A binder for this MaoC-like protein from Aerococcus faces a mixed chemical problem. The site combines aromatic side chains, strands with exposed backbone groups, and a stretch rich in lysine and serine, so one small helical protein has to cover greasy surface while satisfying polar partners close by.

Target sequence: MEAIYLENCQVGLTFKSRSYHLSEEEAINFAKKYDPQPFHLDKQAAEDSFFKQLCASGWLVTSIMMRLMVESIPFKHGDIGAGVTLNWTKPVYPGDDLHIEGEITDFKPSKSKSDRGIAYVSVKVINQENDVVLENESKVVVFSKDKDFS

Starting binder, a 93-residue minibinder: SEEAEIIREMLAIVQDMVDKGKLDDEGLEKGFELMFKSPLYAEQLANLLFSLIFALRLLQSGDDDEDFKELAQENYDTVKKQEKILAEILKNS

The predicted pose of the binder on its target:
């Protein structure tokens, strides 16, 4: 897909990623480093917890989403964030296969600076059961194709 | 409760940065720490903190663009929405 910049950014553009397999090793290793909750680290602790089953950190799911967004939503100047909200809608478990489906839902060219605008992007992370597990609403600054930051 | 105290601390840190009109490195570091301490409310804490960061970054850019002021206000509206949600959680806890 061609890179996205101000002049070709259109409401209704959609994106779909590859499938990402989340291993138990990855889920536990991420949690050990960044989110060491017992229910992300140990199966018995998880069974005794609110979550009832070993589950991945929501932050790992968000990190996977970001990787898949970078691969699948080709903003020419990178994902230059100007706003974000997250909604973790369902637990994610080791062994799940995740992909994203994204859409540009709105676009506002700058009224005062002709070289930029704001893209509004809705992204859903979807598991192998076709359930939405994470909803993301992002605001991304887009620049003209030939914008030079040097 | 531990969760209620985390929520109160986050609300206080956010209000301090709102009152100052600028991001504060110590406040940000503590805010991120609080986000990780509450797995049950991490989403609400994250949406609050991220929206504040984007609102203040847009205002601090030195860009007096009306479009960026409107964008900053959109992020502040989310800050207020998340503050309400967290306040309701405190009342019902």
């Amino acid at each position: 897909m061609e890179a996205i910049y101000l002049e070709n950014c259109q409401v209704g553009l959609t994106f779909k990623s590859r499938s990402y397999h989340l291993s138990e090793e990855e889920a536990i290793n991420f949690a050990k480093k960044y989110d060491p909750q017992p229910f992300h680290l140990d199966k018995q602790a998880a069974e005794d917890s609110f979550f009832k089953q070993l589950c991945a950190s929501g932050w790992l799911v968000t990190s996977i989403m970001m990787r898949l967004m970078v691969e699948s939503i080709p903003f020419k100047h990178g994902d230059i964030g100007a706003g974000v909200t997250l909604n973790w809608t369902k637990p994610v478990y080791p062994g799940d296969d995740l992909h994203i489906e994204g859409e540009i839902t709105d676009f506002k060219p700058s009224k005062s600076k002709s070289d930029r605008g704001i893209a509004y992007v809705s992204v859903k992370v979807i598991n192998q059961e076709n359930d939405v597990v994470l909803e993301n609403e992002s605001k991304v600054v887009v620049f003209s194709k030939d914008k030079d930051f040097s | 409760s531990e969760e209620a105290e985390i929520i109160r601390e986050m609300l206080a840190i956010v209000q301090d940065m709102v009152d100052k009109g600028k991001l504060d490195d110590e406040g940000l570091e503590k805010g991120f720490e609080l986000m990780f301490k509450s797995p049950l409310y991490a989403e609400q804490l994250a949406n609050l903190l991220f929206s504040l960061i984007f609102a203040l970054r847009l205002l601090q850019s030195g860009d007096d663009d009306e479009d960026f002021k409107e964008l900053a206000q959109e992020n502040y509206d989310t800050v207020k929405k998340q503050e309400k949600i967290l306040a309701e959680i405190l009342k019902n806890s």

All structures were computed, and each mutation's effect was inferred from how the predicted interface was rated, with nothing measured. Each variant was built on the best design up to that point, called the parent.

## Variant 1: E43S, N47L, D65L

The E43S/N47L/D65L variant was predicted to lose much of its affinity for the target. In the parent, binder Glu43 and Asn47 hydrogen-bonded to the backbone of target Trp88 and Leu86, respectively, while binder Asp65 bonded to target Ser112. The variant could not be placed reliably on the target. Leucine side chains cannot hydrogen-bond and serine has little reach, so lost polar anchoring was a plausible cause, though no single mutation could be blamed.

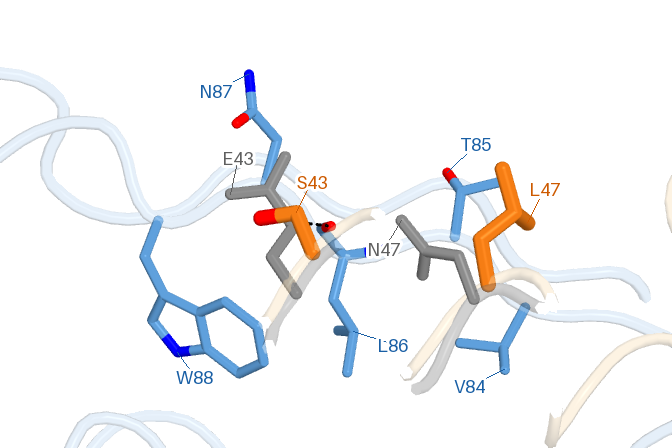
E43S and N47L near target Thr85 to Trp88, with old side chains gray, new ones orange and target residues blue. Dashes in these pictures mark polar contacts in a single prediction; only those that persist from model to model count as bonds in the text.

## Variant 2: M35Y, F36L, A46G

Combining M35Y, F36L and A46G gave a large predicted affinity loss. Binder Met35, Phe36 and Ala46 had all rested against target Trp59, and no dependable binding geometry emerged once they changed. Reshaping that hydrophobic cluster may have spoiled the fit, and glycine may also have loosened helix 3.

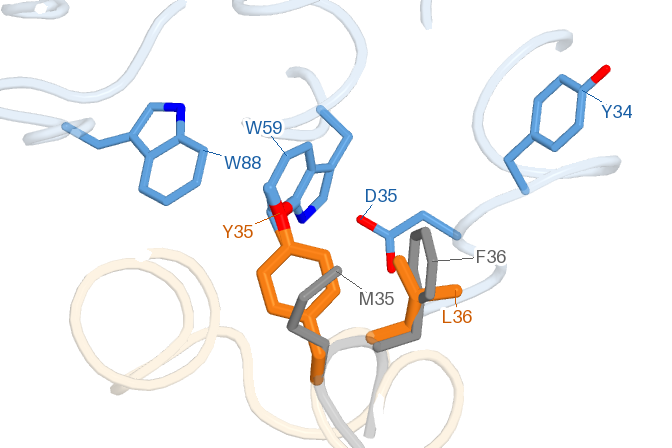
F36L and M35Y with target Tyr34, Asp35, Trp59 and Trp88.

## Variant 3: E43D

E43D was likely an improvement in predicted binding. Like glutamate, binder Asp43 lay against target Asn87 and Trp88 and hydrogen-bonded to the Trp88 backbone. Nearby, binder Leu40 gained contact with target Phe51. The shorter side chain perhaps held the same bond with less flexibility. Asp43 was carried forward.

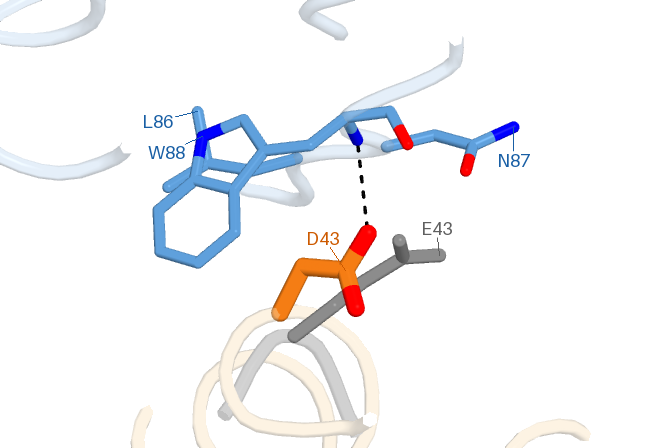
E43D beside target Leu86, Asn87 and Trp88.

## Variant 4: D43M, E74V, T78D

For this binder, D43M, E74V and T78D together severely hindered predicted binding. Methionine removed the carboxylate that bonded to the target's Trp88 backbone. Valine removed the one with which binder Glu74 formed salt bridges to target Lys108 and Lys139 and a hydrogen bond to Tyr120. Binder Thr78 had only grazed target Thr85. The complex became too uncertain to interpret, but the missing acids seemed the likeliest suspects. The parent stayed.

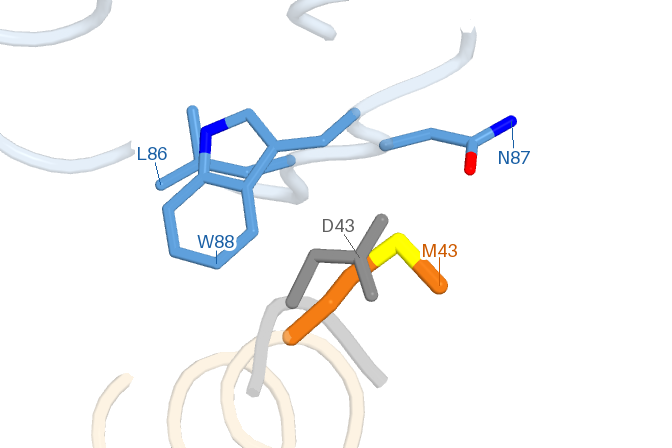
D43M beside target Leu86, Asn87 and Trp88.

## Variant 5: D67L

The D67L variant was predicted to gain substantially in affinity. Binder Asp67 had hydrogen-bonded to the target's Ser110–Ser112 loop. Leucine gave up those bonds and settled against Ser110, Gly117 and Ile118.

The neighbouring binder acids rearranged too. Asp63 paired with target Arg116, Asp64 paired with Lys113 and Asp65 bonded to Ser110, while Glu70 lost its salt bridge to Lys111. Leucine apparently covered a nonpolar patch and left the polar loop to these neighbours. This became the parent.

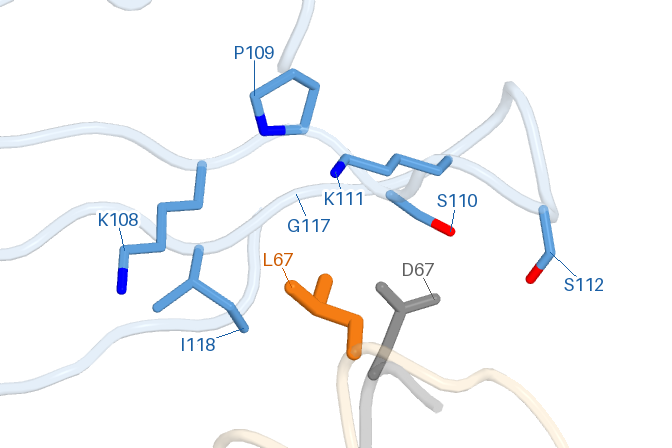
D67L with target Lys108 to Ser112, Gly117 and Ile118.

## Variant 6: D43K

D43K produced a predicted affinity loss. Binder Lys43 hydrogen-bonded to target Asn87 but gave up aspartate's bond to the Trp88 backbone. Binder Leu40, Ala42 and Asn47 also lost nonpolar contact with target Phe50, Trp88 and Leu86, respectively. In this parent, the new bond apparently did not make up for a looser helix 3 contact.

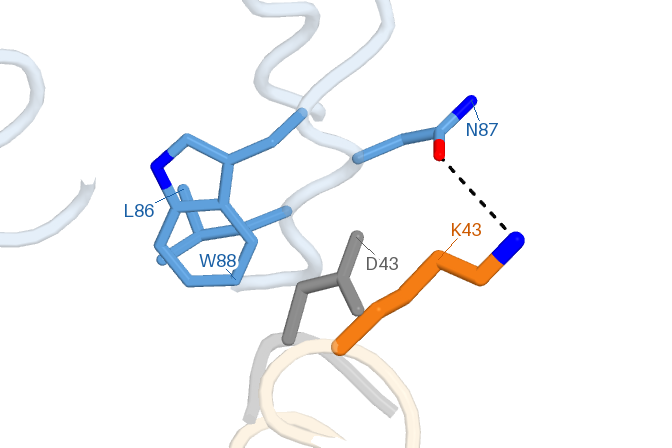
D43K beside target Leu86, Asn87 and Trp88.

## Variant 7: F54H

F54H was likely a wash for predicted affinity. Binder Phe54 had lain across target Gly81 to Val84, whereas histidine touched only Ala82 and Gly83. A flat ring over these small residues may have been enough, even a smaller and more polar one. The parent kept Phe54.

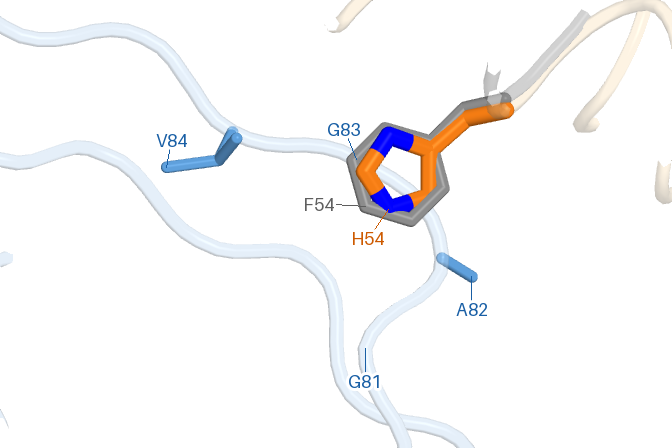
F54H over target Gly81, Ala82, Gly83 and Val84.

## Variant 8: L71Q

For this binder, L71Q hindered predicted binding. Binder Leu71 had leaned on target Ile118. Glutamine kept that contact, reached Ala82 and Lys139, and hydrogen-bonded to Tyr120. Binder Leu58 and Phe68 gained contacts as well, but Asp43 lost its bond to the target's Trp88 backbone. That loss, or the cost of partly burying an amide, may have outweighed the additions.

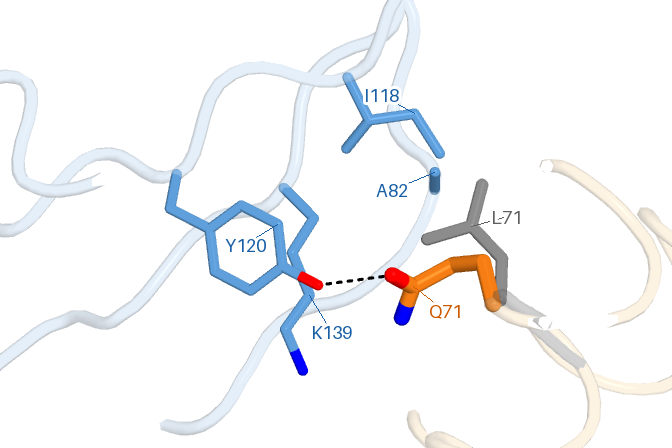
L71Q among target Ala82, Ile118, Tyr120 and Lys139.

## Variant 9: D65N

The D65N variant was expected to lose affinity. Binder Asp65 had hydrogen-bonded to target Ser110 and Ser112, touched Lys113 and formed a salt bridge with Arg116. Asparagine merely brushed these residues. Binder Asp64 also lost target Lys113, although Glu70 picked up Lys108. Since asparagine is nearly the same shape as aspartate, the charge probably mattered.

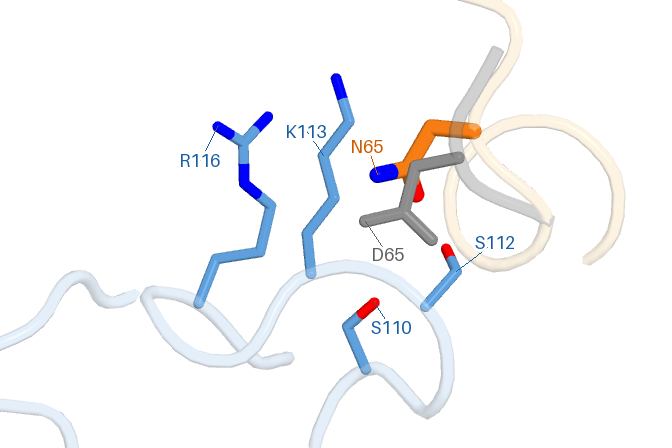
D65N with target Ser110, Ser112, Lys113 and Arg116.

## Variant 10: L71F

L71F brought a steep predicted affinity loss. The binder's new ring reached beyond target Ile118 to Lys108, Tyr120 and Lys139. Binder Glu70 paired with Lys108, but Glu74 no longer nestled against Tyr120. Phenylalanine probably crowded the space around Glu74. As with glutamine, touching more of the target did not pay.

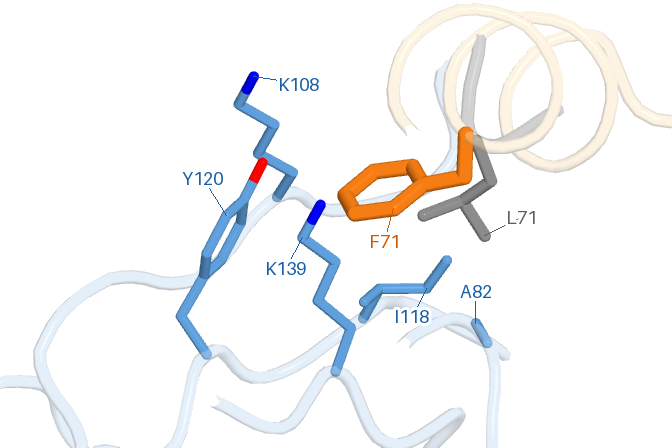
L71F among target Ala82, Lys108, Ile118, Tyr120 and Lys139.

## Variant 11: F36Y, D65E, E66K

The combination of F36Y, D65E and E66K was likely a setback for predicted binding. Binder Tyr36 retained the Trp59 contact and backbone bond to Gln37 on the target, but lost Asp35. Position 66 only skimmed target Ser112 before and after. Binder Glu65 found no stable partner, and the Asp64–Lys113 and Leu67–Gly117 contacts from binder to target disappeared. This suggested that aspartate's length mattered at 65, although D65E was not tested alone.

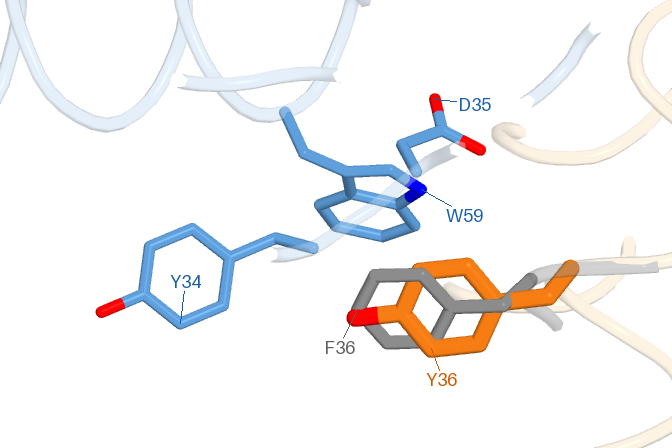
F36Y near target Tyr34, Asp35 and Trp59.

## Variant 12: N75Q

For this binder, N75Q strongly hindered predicted binding. Binder Asn75 had hydrogen-bonded to the backbone of target Ala82. Glutamine bonded to Lys139 instead, and binder Glu74 lost its snug contact with target Tyr120. The extra methylene seemingly carried the amide past a fixed backbone partner, for which a flexible lysine was a poor substitute.

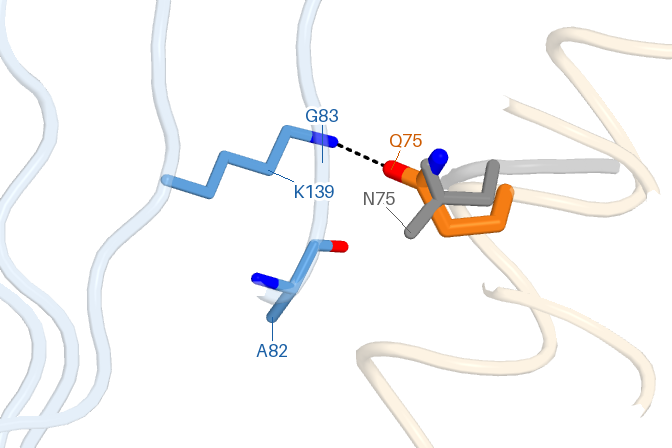
N75Q with target Ala82, Gly83 and Lys139.

## Variant 13: L67M

The L67M variant was predicted to keep roughly the parent's affinity. Binder Met67 covered target Ser110, Gly117 and Ile118 as leucine had, and added Arg116, while binder Leu71 gained Ala82 and Lys139. The patch appeared to accept either hydrophobic shape. Leu67 was retained.

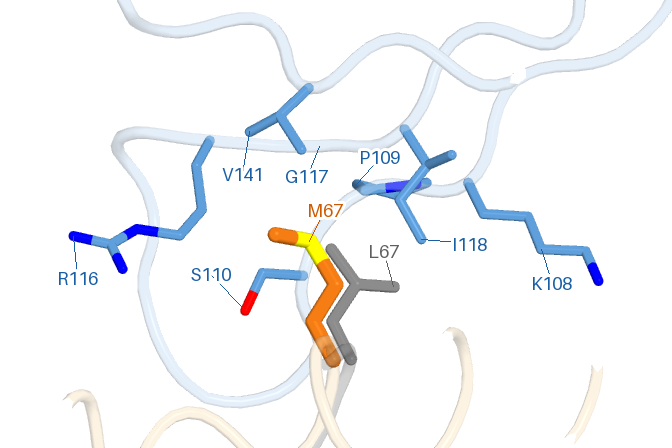
L67M with target Lys108 to Ser110, Arg116 to Ile118, and Val141.

## Variant 14: D43K, F54H, L71V

Together, D43K, F54H and L71V gave a predicted affinity gain. Binder Lys43 again traded the target's Trp88 backbone for Asn87, with the same neighbouring losses as before. His54 covered target Gly81 to Gly83, and Val71 kept Ile118. Elsewhere, binder Leu58 reached target Ala82, Leu67 reached Lys108, and the Asp63 backbone bonded to Lys113.

On this same parent, D43K alone had been unfavorable and F54H neutral. The smaller valine may have let helix 4 seat better, but it was never tested alone, and the mutations may have depended on each other. All three were carried forward.

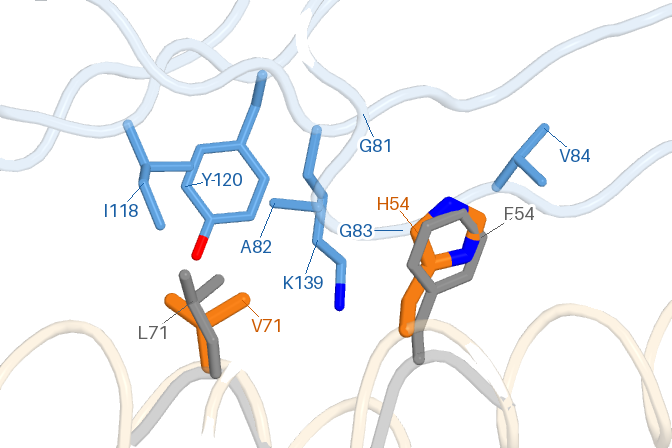
F54H and L71V with target Gly81 to Val84, Ile118, Tyr120 and Lys139.

## Variant 15: E70D

E70D was likely a wash in predicted binding. Binder Glu70 had formed a salt bridge with target Lys108, which the shorter aspartate did not sustain, while binder Asp63 gained contact with target Lys113. The bridge was perhaps dispensable because Glu74 also paired with Lys108. The parent kept Glu70.

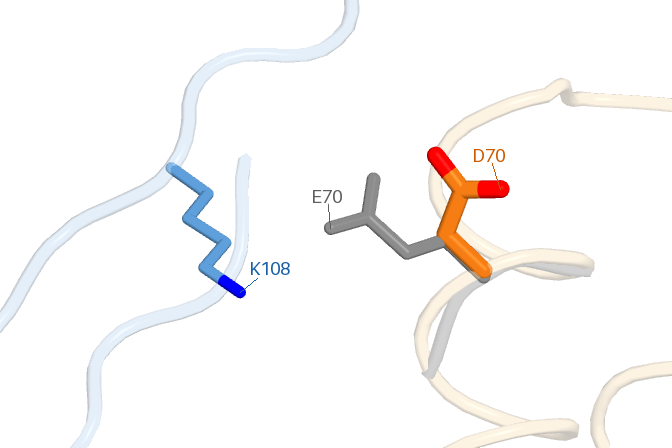
E70D near target Lys108.

## What the target wants

Variant 14 was the best design overall. It differed from the start by E43K, F54H, D67L and L71V, and had a confidently modelled interface with much stronger predicted binding.

Final sequence: SEEAEIIREMLAIVQDMVDKGKLDDEGLEKGFELMFKSPLYAKQLANLLFSLIHALRLLQSGDDDELFKEVAQENYDTVKKQEKILAEILKNS

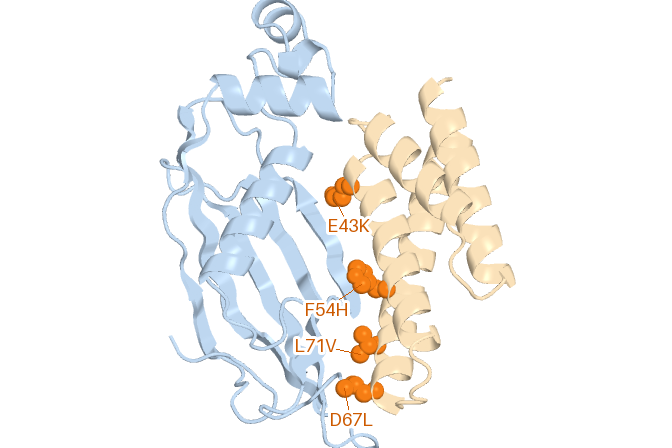
The final complex, with the target pale blue, the binder pale orange and side chains that differ from the start as orange spheres.

The predictions favored hydrophobic cover in two places: binder Met35, Phe36, Ala46 and Phe50 around target Trp59, and binder positions 67, 68 and 71 around target Ile118. Leucine or methionine suited 67, and a modest aliphatic residue suited 71. Either phenylalanine or histidine served at 54.

Among the binder's polar residues, they favored Asn75 at the target's Ala82 backbone and Asp65 at the Ser110–Arg116 stretch. Asn47 at the Leu86 backbone and Glu74 at Lys108, Tyr120 and Lys139 also looked worth keeping, though they were changed only in combinations. Position 43 depended on context, with aspartate preferred as a single mutation and lysine succeeding only alongside His54 and Val71.

The predictions argued against aspartate at 67, glutamine or phenylalanine at 71, lengthening Asn75, neutralizing Asp65, and stripping several polar anchors at once.